Nanobody side chains against a SigE family sigma factor

An arginine on one of the target's helices reached toward the backbone of a nanobody's first binding loop, in a site it shared with other basic residues and several hydrophobic ones. The target was a SigE family RNA polymerase sigma factor from Streptomycetaceae. All structures and binding outcomes here were computed, and none was measured.

Target sequence: MPGDEADFIEFAVSRQQSLYGLAFLLSGSREGAQDLTQTALARLFRYWRRASRAEDLDAYARTVLLRVFFAEKKRARRERAAHMLLDPPPPPDLPDLRLTVAAALDRLPPRTRAVVVLRYWADLSVEDTAAALGCSTGTVKTLSSRSRDRLRELLPDDLWKEHRHAG

Starting nanobody: QVQLVESGGGLVQAGGSLRLSCGASGTTSAINIMGWYRQASGKQRELVASINLMDDEDYADSVKGRFTISRDNAKNTVYLQMNSLKPEDTAVYYCKAIWSLGKRRYDYWGQGTQVTVSS

In silico complex, binder last:
């Protein structure tokens, strides 16, 4: 029978890095990415017999991770509104330019962030992105277009300029 | 697979309200969209409202401002609050779940619940 524990461990080991990368760009922190990845993997394990029968297991795993991400964003939003906690924690103060992209993505609304990460980091088509998020291709195109303008405002100019030797 | 159980239908006078519920059970982890469709006698089944995993809501023009879809993720339940009901809202209401995996799509339907709005 497919779906035994050894098959799951093989999948998890082979895919953990890519799932973590996606989770990191969605969550904006190492701790958040670890929590998101662990939760997604736990759900995949719980339902492994069915998941292992999926024609596209990577797409299945991605959908599980996205569901966990959006459920956590909904819960956190409700908790902040209900408790009126002290200021939302500031984004990490990360002067390192290599971490600036993660910080900029974290400032996007969750739906826009998911589109950007799926389209440009995970290299999904407009159609596959729409299917993964349960929205129209028009929505994906609109959010992609808006994200370009927002990211240009948030990212240092030198992230998309190539250096040329000056004589 | 996924089983959908609707409740909340019935008879109500025009101007009244009803709340439909749809509980999803089984392997629900990959459902991308849930929603409500309706079919009046002799007519085609039509979308009423849907909600995706990002909480984006979509409504038929005929129900905007009167109906509200919502979701309780803890109970895997979707709701349709129907206010200011009209006789033309009379129909069988069906819950639908869409489970998309890569290029494959799986549609799951409930059995339907009758809503009758008297004048």
């Amino acid at each position: 029978m497919p779906g035994d524990e050894a098959d799951f461990i093989e999948f998890a080991v082979s895919r953990q890095q890519s799932l973590y990368g996606l989770a990191f760009l969605l969550s904006g922190s190492r701790e958040g990415a670890q929590d998101l990845t662990q939760t997604a993997l736990a759900r995949l394990f719980r339902y492994w017999r069915r998941a292992s029968r999926a024609e596209d297991l990577d797409a299945y795993a991605r959908t599980v991770l996205l569901r966990v991400f959006f459920a956590e964003k909904k819960r956190a939003r409700r908790e902040r509104a209900a408790h009126m906690l002290l200021d939302p924690p500031p984004p990490p103060d990360l002067p390192d330019l290599r971490l600036t992209v993660a910080a900029a993505l974290d400032r996007l609304p969750p739906r826009t962030r998911a589109v950007v990460v799926l389209r440009y980091w995970a290299d999904l088509s407009v159609e596959d992105t729409a299917a993964a998020l349960g929205c129209s291709t028009g929505t994906v195109k609109t959010l992609s277009s808006r994200s370009r303008d927002r990211l240009r405002e948030l990212l240092p100019d030198d992230l998309w300029k190539e250096h040329r030797h000056a004589g | 697979q996924v089983q959908l159980v609707e409740s909340g239908g019935g008879l109500v006078q025009a101007g009244g309200s009803l709340r439909l519920s749809c509980g999803a059970s089984g392997t629900t982890s990959a459902i991308n969209i849930m929603g409500w469709y309706r079919q009046a006698s002799g007519k085609q089944r039509e979308l009423v409202a849907s909600i995706n995993l990002m909480d984006d809501e979509d409504y038929a023009d005929s129900v905007k401002g009167r109906f509200t879809i919502s979701r309780d993720n803890a109970k895997n339940t979707v709701y349709l609050q129907m206010n200011s009901l009209k006789p033309e809202d009379t129909a069988v209401y069906y819950c639908k779940a869409i489970w998309s995996l890569g290029k494959r799509r799986y549609d799951y339907w409930g059995q339907g619940t009758q809503v009758t709005v008297s004048s």

Numbering runs sequentially along each chain, without an antibody scheme. Every replacement was made in the binder, on the best design so far, and was carried forward only where stated.

Step 1. Ala30→Leu changed a CDR1 residue that lay against target Tyr60 and Thr63. Following this replacement, the binder was predicted to bind less tightly than the starting design. No reliable pose emerged. Leucine may have been too bulky for the space beside the helix.

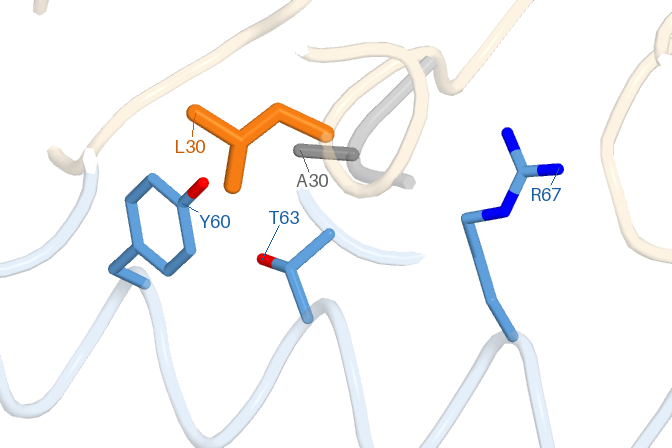
Ala30→Leu near target Tyr60, Thr63 and Arg67, with the old side chain gray, the new one orange and target residues blue. Here and below, any dashes link polar atoms that lie close in one sampled model; only those that persist from model to model count as bonds in the text.

Step 2. Asn32→Arg replaced a CDR1 residue hydrogen-bonded to the backbone of target Ala132. The variant was modelled as a looser binder than the best design so far. It could not be placed with confidence, perhaps because a long, charged side chain did not fit so near the target backbone.

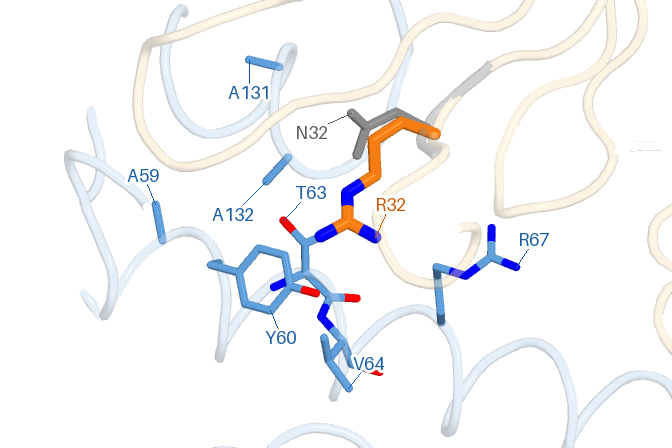
Asn32→Arg, laid onto the earlier pose, near target Arg67, Ala131 and Ala132.

Step 3. Ser29→Glu altered a CDR1 residue whose backbone hydrogen-bonded to target Arg67. The predicted effect was much stronger binding, and Glu29 was carried forward. It kept the backbone bond, packed against target Arg43 and Tyr47, and formed a salt bridge with Arg43. A negative charge probably suited this arginine-rich patch.

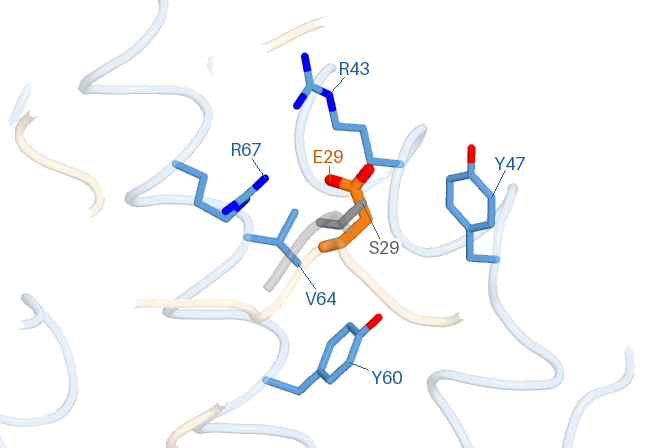
Ser29→Glu near target Arg43, Tyr47 and Arg67.

Step 4. Met54→Tyr/Leu101→Asn changed two loops. In CDR2, Met54 had nestled among target Phe70, Arg111, Leu133 and Cys135, while Leu101 in CDR3 had touched target Tyr60. This binder was predicted to bind far less tightly, and its pose was uncertain. A rigid ring might have crowded the methionine's pocket, or a polar amide might have weakened the contact with Tyr60, but the two could not be separated.

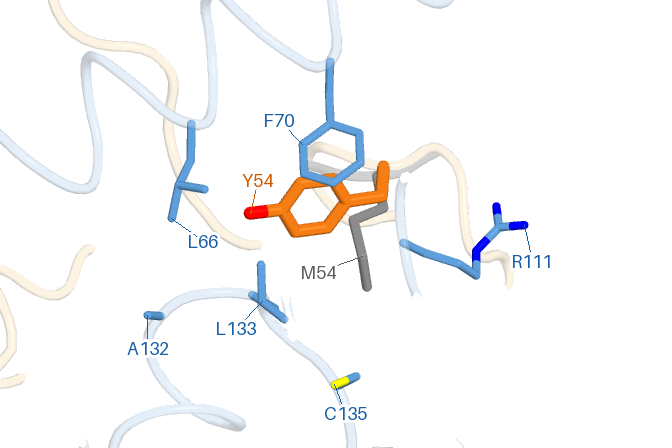
Met54→Tyr, laid onto the earlier pose, near target Phe70, Arg111, Leu133 and Cys135.

Step 5. Glu29→Arg reversed the charge of the residue paired with target Arg43. The variant was expected to be much looser than the best design so far. No dependable pose was found, and repulsion from the target's arginines was a plausible cause.

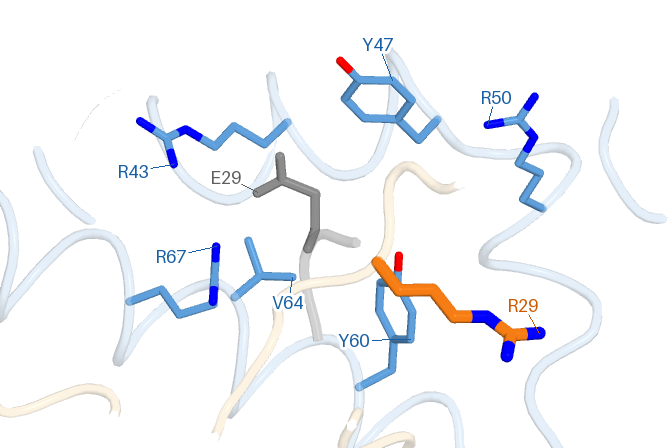
Glu29→Arg, laid onto the earlier pose, near target Arg43, Tyr47 and Arg67.

Step 6. Asn32→Val/Leu53→Ile replaced the asparagine bonded to target Ala132 and a CDR2 leucine touching target Arg67, Phe70 and Leu133. The predicted effect was stronger binding, and both replacements were kept. Val32 packed against target Gly134, while Ile53 retained Phe70 and Leu133. Binder Glu29 gained a salt bridge with target Arg67, and binder Ser100 a hydrogen bond to the backbone of target Ala131, although binder Trp99 left target Tyr60. The compact, branched pair may have let the loops settle more snugly.

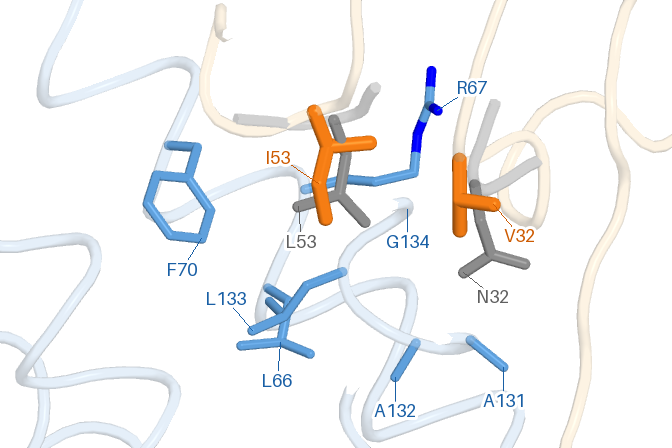
Asn32→Val/Leu53→Ile near target Phe70, Ala132, Leu133 and Gly134.

Step 7. Ile31→Pro/Ile53→Leu changed a CDR1 residue whose backbone bonded to target Arg67, along with the isoleucine against target Phe70 and Leu133. Following these replacements, the binder was predicted to bind much less tightly. Leu53 kept both contacts and added Arg67, but Pro31 only grazed that arginine, and binder Glu29 lost both salt bridges. Proline restricts backbone shape and may have distorted the loop.

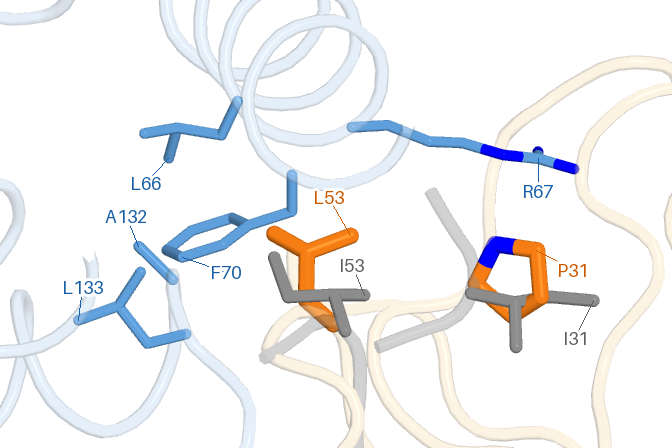
Ile31→Pro/Ile53→Leu near target Arg67, Phe70 and Leu133.

Step 8. Ile53→Leu alone revisited the contact with target Phe70 and Leu133. The variant was predicted to be about on par with the best design so far, and Ile53 stayed. Leucine touched target Leu66, Arg67 and Leu133, so this hydrophobic patch apparently accepted either isomer. That pointed to Pro31 as the liability in step 7 and to Val32 as the probable source of the gain in step 6.

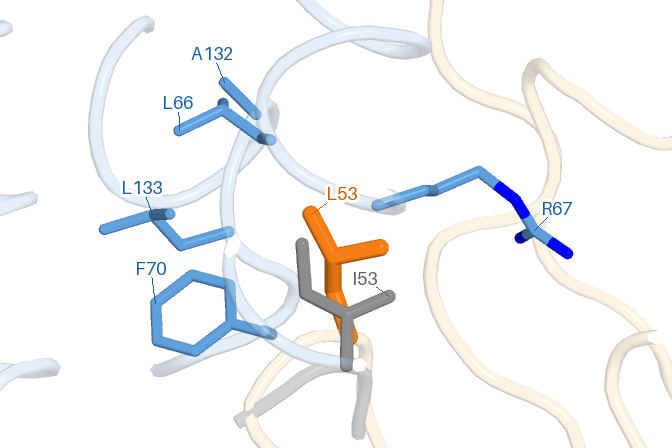
Ile53→Leu near target Leu66, Arg67, Phe70 and Leu133.

Step 9. Glu29→Arg was applied where the glutamate now bridged target Arg43 and Arg67 and touched Val64. The expected effect was far weaker binding. As in step 5, no trustworthy pose resulted, consistent with a positive charge being repelled here.

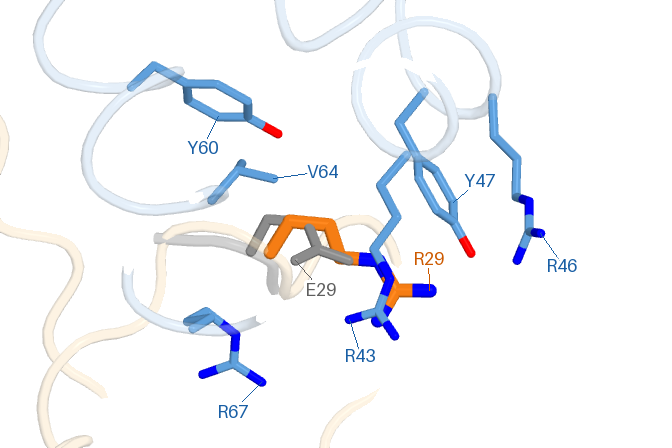
Glu29→Arg near target Arg43, Val64 and Arg67.

Step 10. Glu29→Lys/Ala30→Thr replaced the same glutamate and an alanine that now only brushed target Thr63 and Arg67. This binder was expected to bind much less tightly, and its placement was unresolved. Lysine presumably met the same repulsion as arginine, though threonine's share remained unknown.

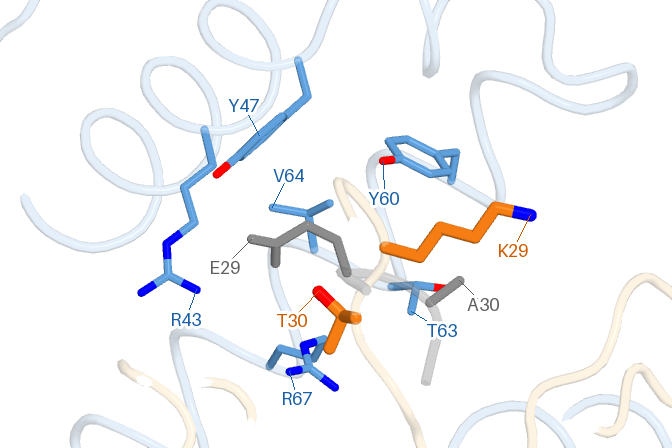
Glu29→Lys/Ala30→Thr, laid onto the earlier pose, near target Arg43, Thr63 and Arg67.

Step 11. Val32→Leu/Asp56→Glu lengthened the residue against target Gly134 and a CDR2 aspartate salt-bridged to target Arg111. The variant was modelled as far looser than the best design so far. Glu56 kept the bridge and Leu32 reached target Thr63 and Ala132 as well, but binder Ser100 lost its bond to target Ala131. The added bulk may have displaced CDR3.

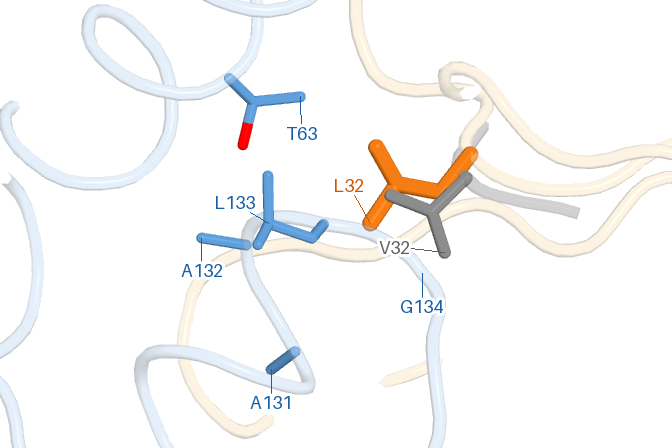
Val32→Leu near target Thr63, Ala132 and Gly134.

Step 12. Asp55→Glu extended a CDR2 residue resting against target Lys74. The computed effect was weaker binding. The glutamate formed a salt bridge with Lys74, yet the bond from binder Ser100 to target Ala131 disappeared. An exposed ion pair may have been worth less than the fit it disturbed.

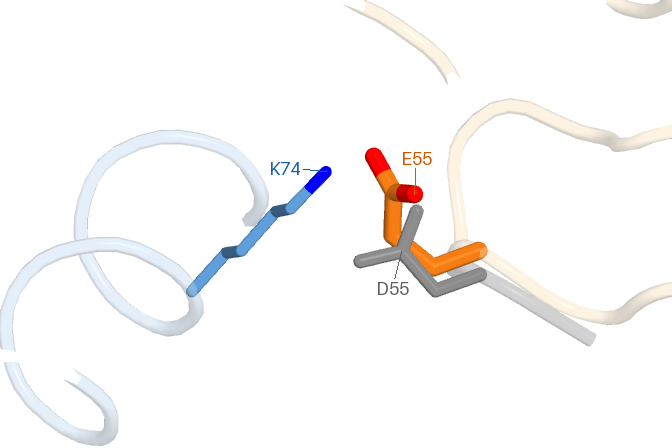
Asp55→Glu beside target Lys74.

Step 13. Asp56→Glu alone lengthened the binder's partner for target Arg111. Following this replacement, the binder was predicted to bind less tightly. The salt bridge persisted and packing against Arg111 was added, so the contacts did not explain the loss. The drop was smaller than in step 11, suggesting that Leu32 had carried a cost of its own.

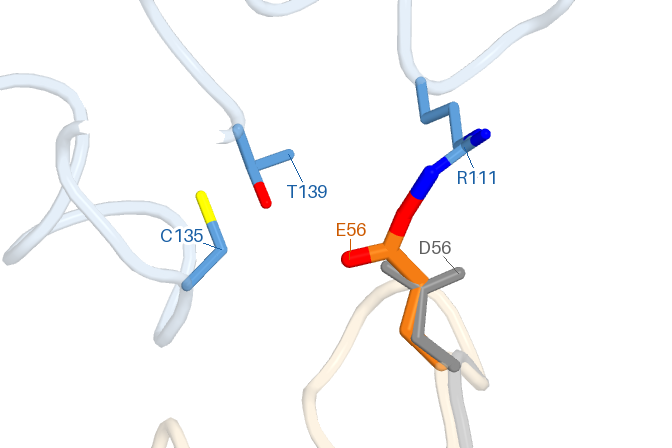
Asp56→Glu near target Arg111 and Cys135.

Step 14. Arg104→Gly removed a CDR3 side chain salt-bridged to target Glu55. Predicted binding was about level with the best design so far, so Arg104 remained. Glycine made no lasting target contact, while binder Ile53 picked up target Arg67. The bridge apparently contributed little, as is common for ion pairs open to water.

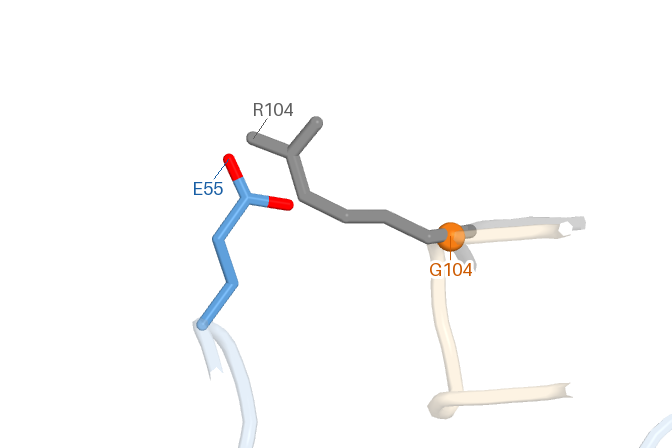
Arg104→Gly beside target Glu55.

Step 15. Glu29→Gln/Ile33→Leu neutralized the partner of target Arg43 and Arg67 and changed a CDR1 residue packed against target Gly134. The predicted effect was much weaker binding. The pose shifted, and Leu33 scarcely reached Gly134. Gln29 touched target Tyr47 and kept the backbone bond to Arg67, but made no salt bridges. The missing charge fitted earlier results at position 29, although Leu33 could also have contributed.

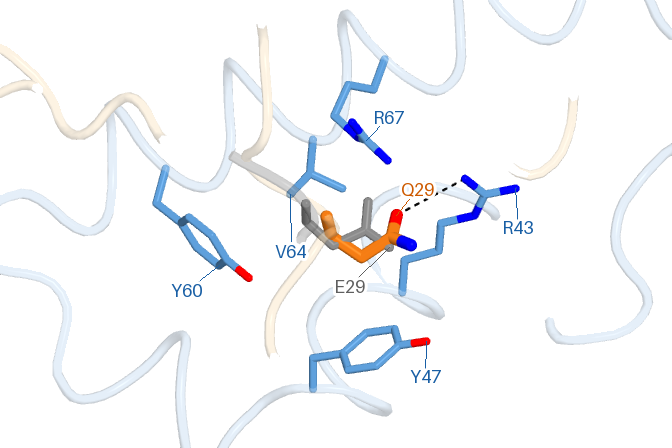
Glu29→Gln near target Arg43, Tyr47 and Arg67.

Step 16. Ile53→Leu/Leu101→Arg changed the residue against target Phe70 and Leu133 and the leucine against target Ala59 and Tyr60. This binder was predicted to bind less tightly. Arg101 kept those contacts, added target Ala54 and Asp56, and hydrogen-bonded to the backbone of target Ala51. Since Leu53 alone had been neutral, arginine was the likelier cause, perhaps through the cost of partly burying its charge.

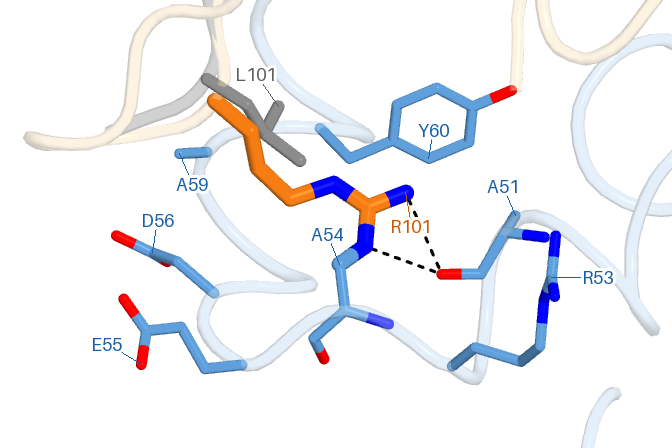
Leu101→Arg near target Ala51, Asp56, Ala59 and Tyr60.

Step 17. Ile33→Arg replaced the isoleucine packed against target Gly134. The variant was computed to be tighter than the best design so far and was kept. Arg33 hydrogen-bonded to the backbone of Gly134, and binder Asn52 gained a bond to the backbone of target Leu133, while binder Glu29 lost its bridge to target Arg43. The exposed backbone of this target loop probably suited a hydrogen-bond donor.

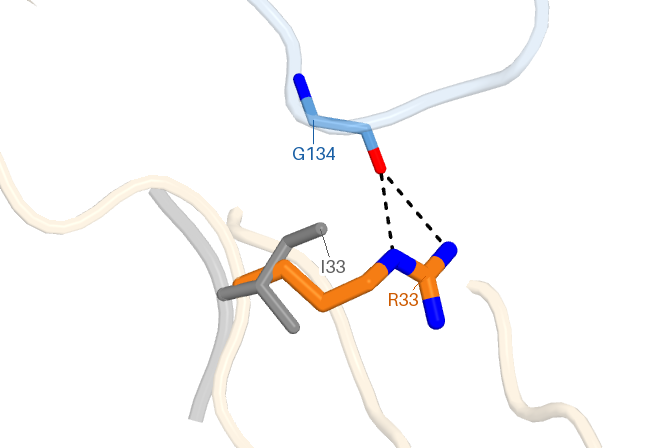
Ile33→Arg beside target Gly134.

The best design overall carried Ser29→Glu/Asn32→Val/Ile33→Arg/Leu53→Ile. It was predicted to bind far more tightly than the start, with a confidently modelled interface.

Final nanobody: QVQLVESGGGLVQAGGSLRLSCGASGTTEAIVRMGWYRQASGKQRELVASINIMDDEDYADSVKGRFTISRDNAKNTVYLQMNSLKPEDTAVYYCKAIWSLGKRRYDYWGQGTQVTVSS

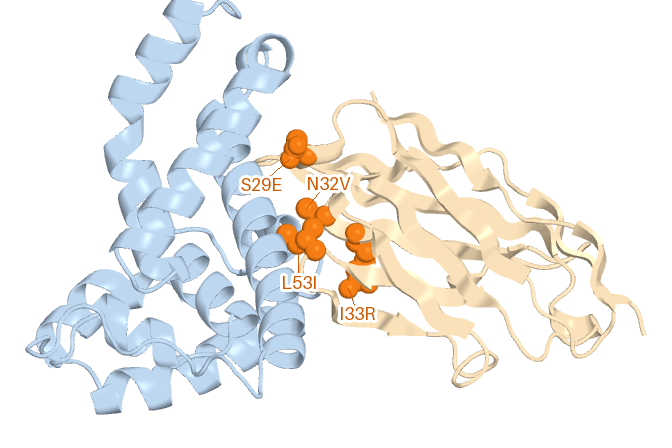
The final complex, with the target pale blue, the binder pale orange and side chains that differ from the start as orange spheres.

Against this target, the predictions favored glutamate at binder position 29, near the target's arginines. In the final model it packed against target Tyr60 and Val64 without its earlier salt bridges, so general charge complementarity may have mattered more than any one pair. They also favored Ile31 with its backbone bond to target Arg67, a small residue at 30, and compact Val32 beside hydrogen-bonding Arg33 at target Gly134.

In the other loops, they favored isoleucine or leucine at 53 for the patch around target Leu133, and short aspartates at 55 and 56 facing target Lys74 and Arg111. Binder Met54 and Leu101 supplied hydrophobic packing throughout, though neither was tested alone, and Arg104 appeared dispensable. The changes to avoid were positive charge at 29, proline at 31, larger side chains at 30 and 32, longer acids at 55 and 56, and probably arginine at 101.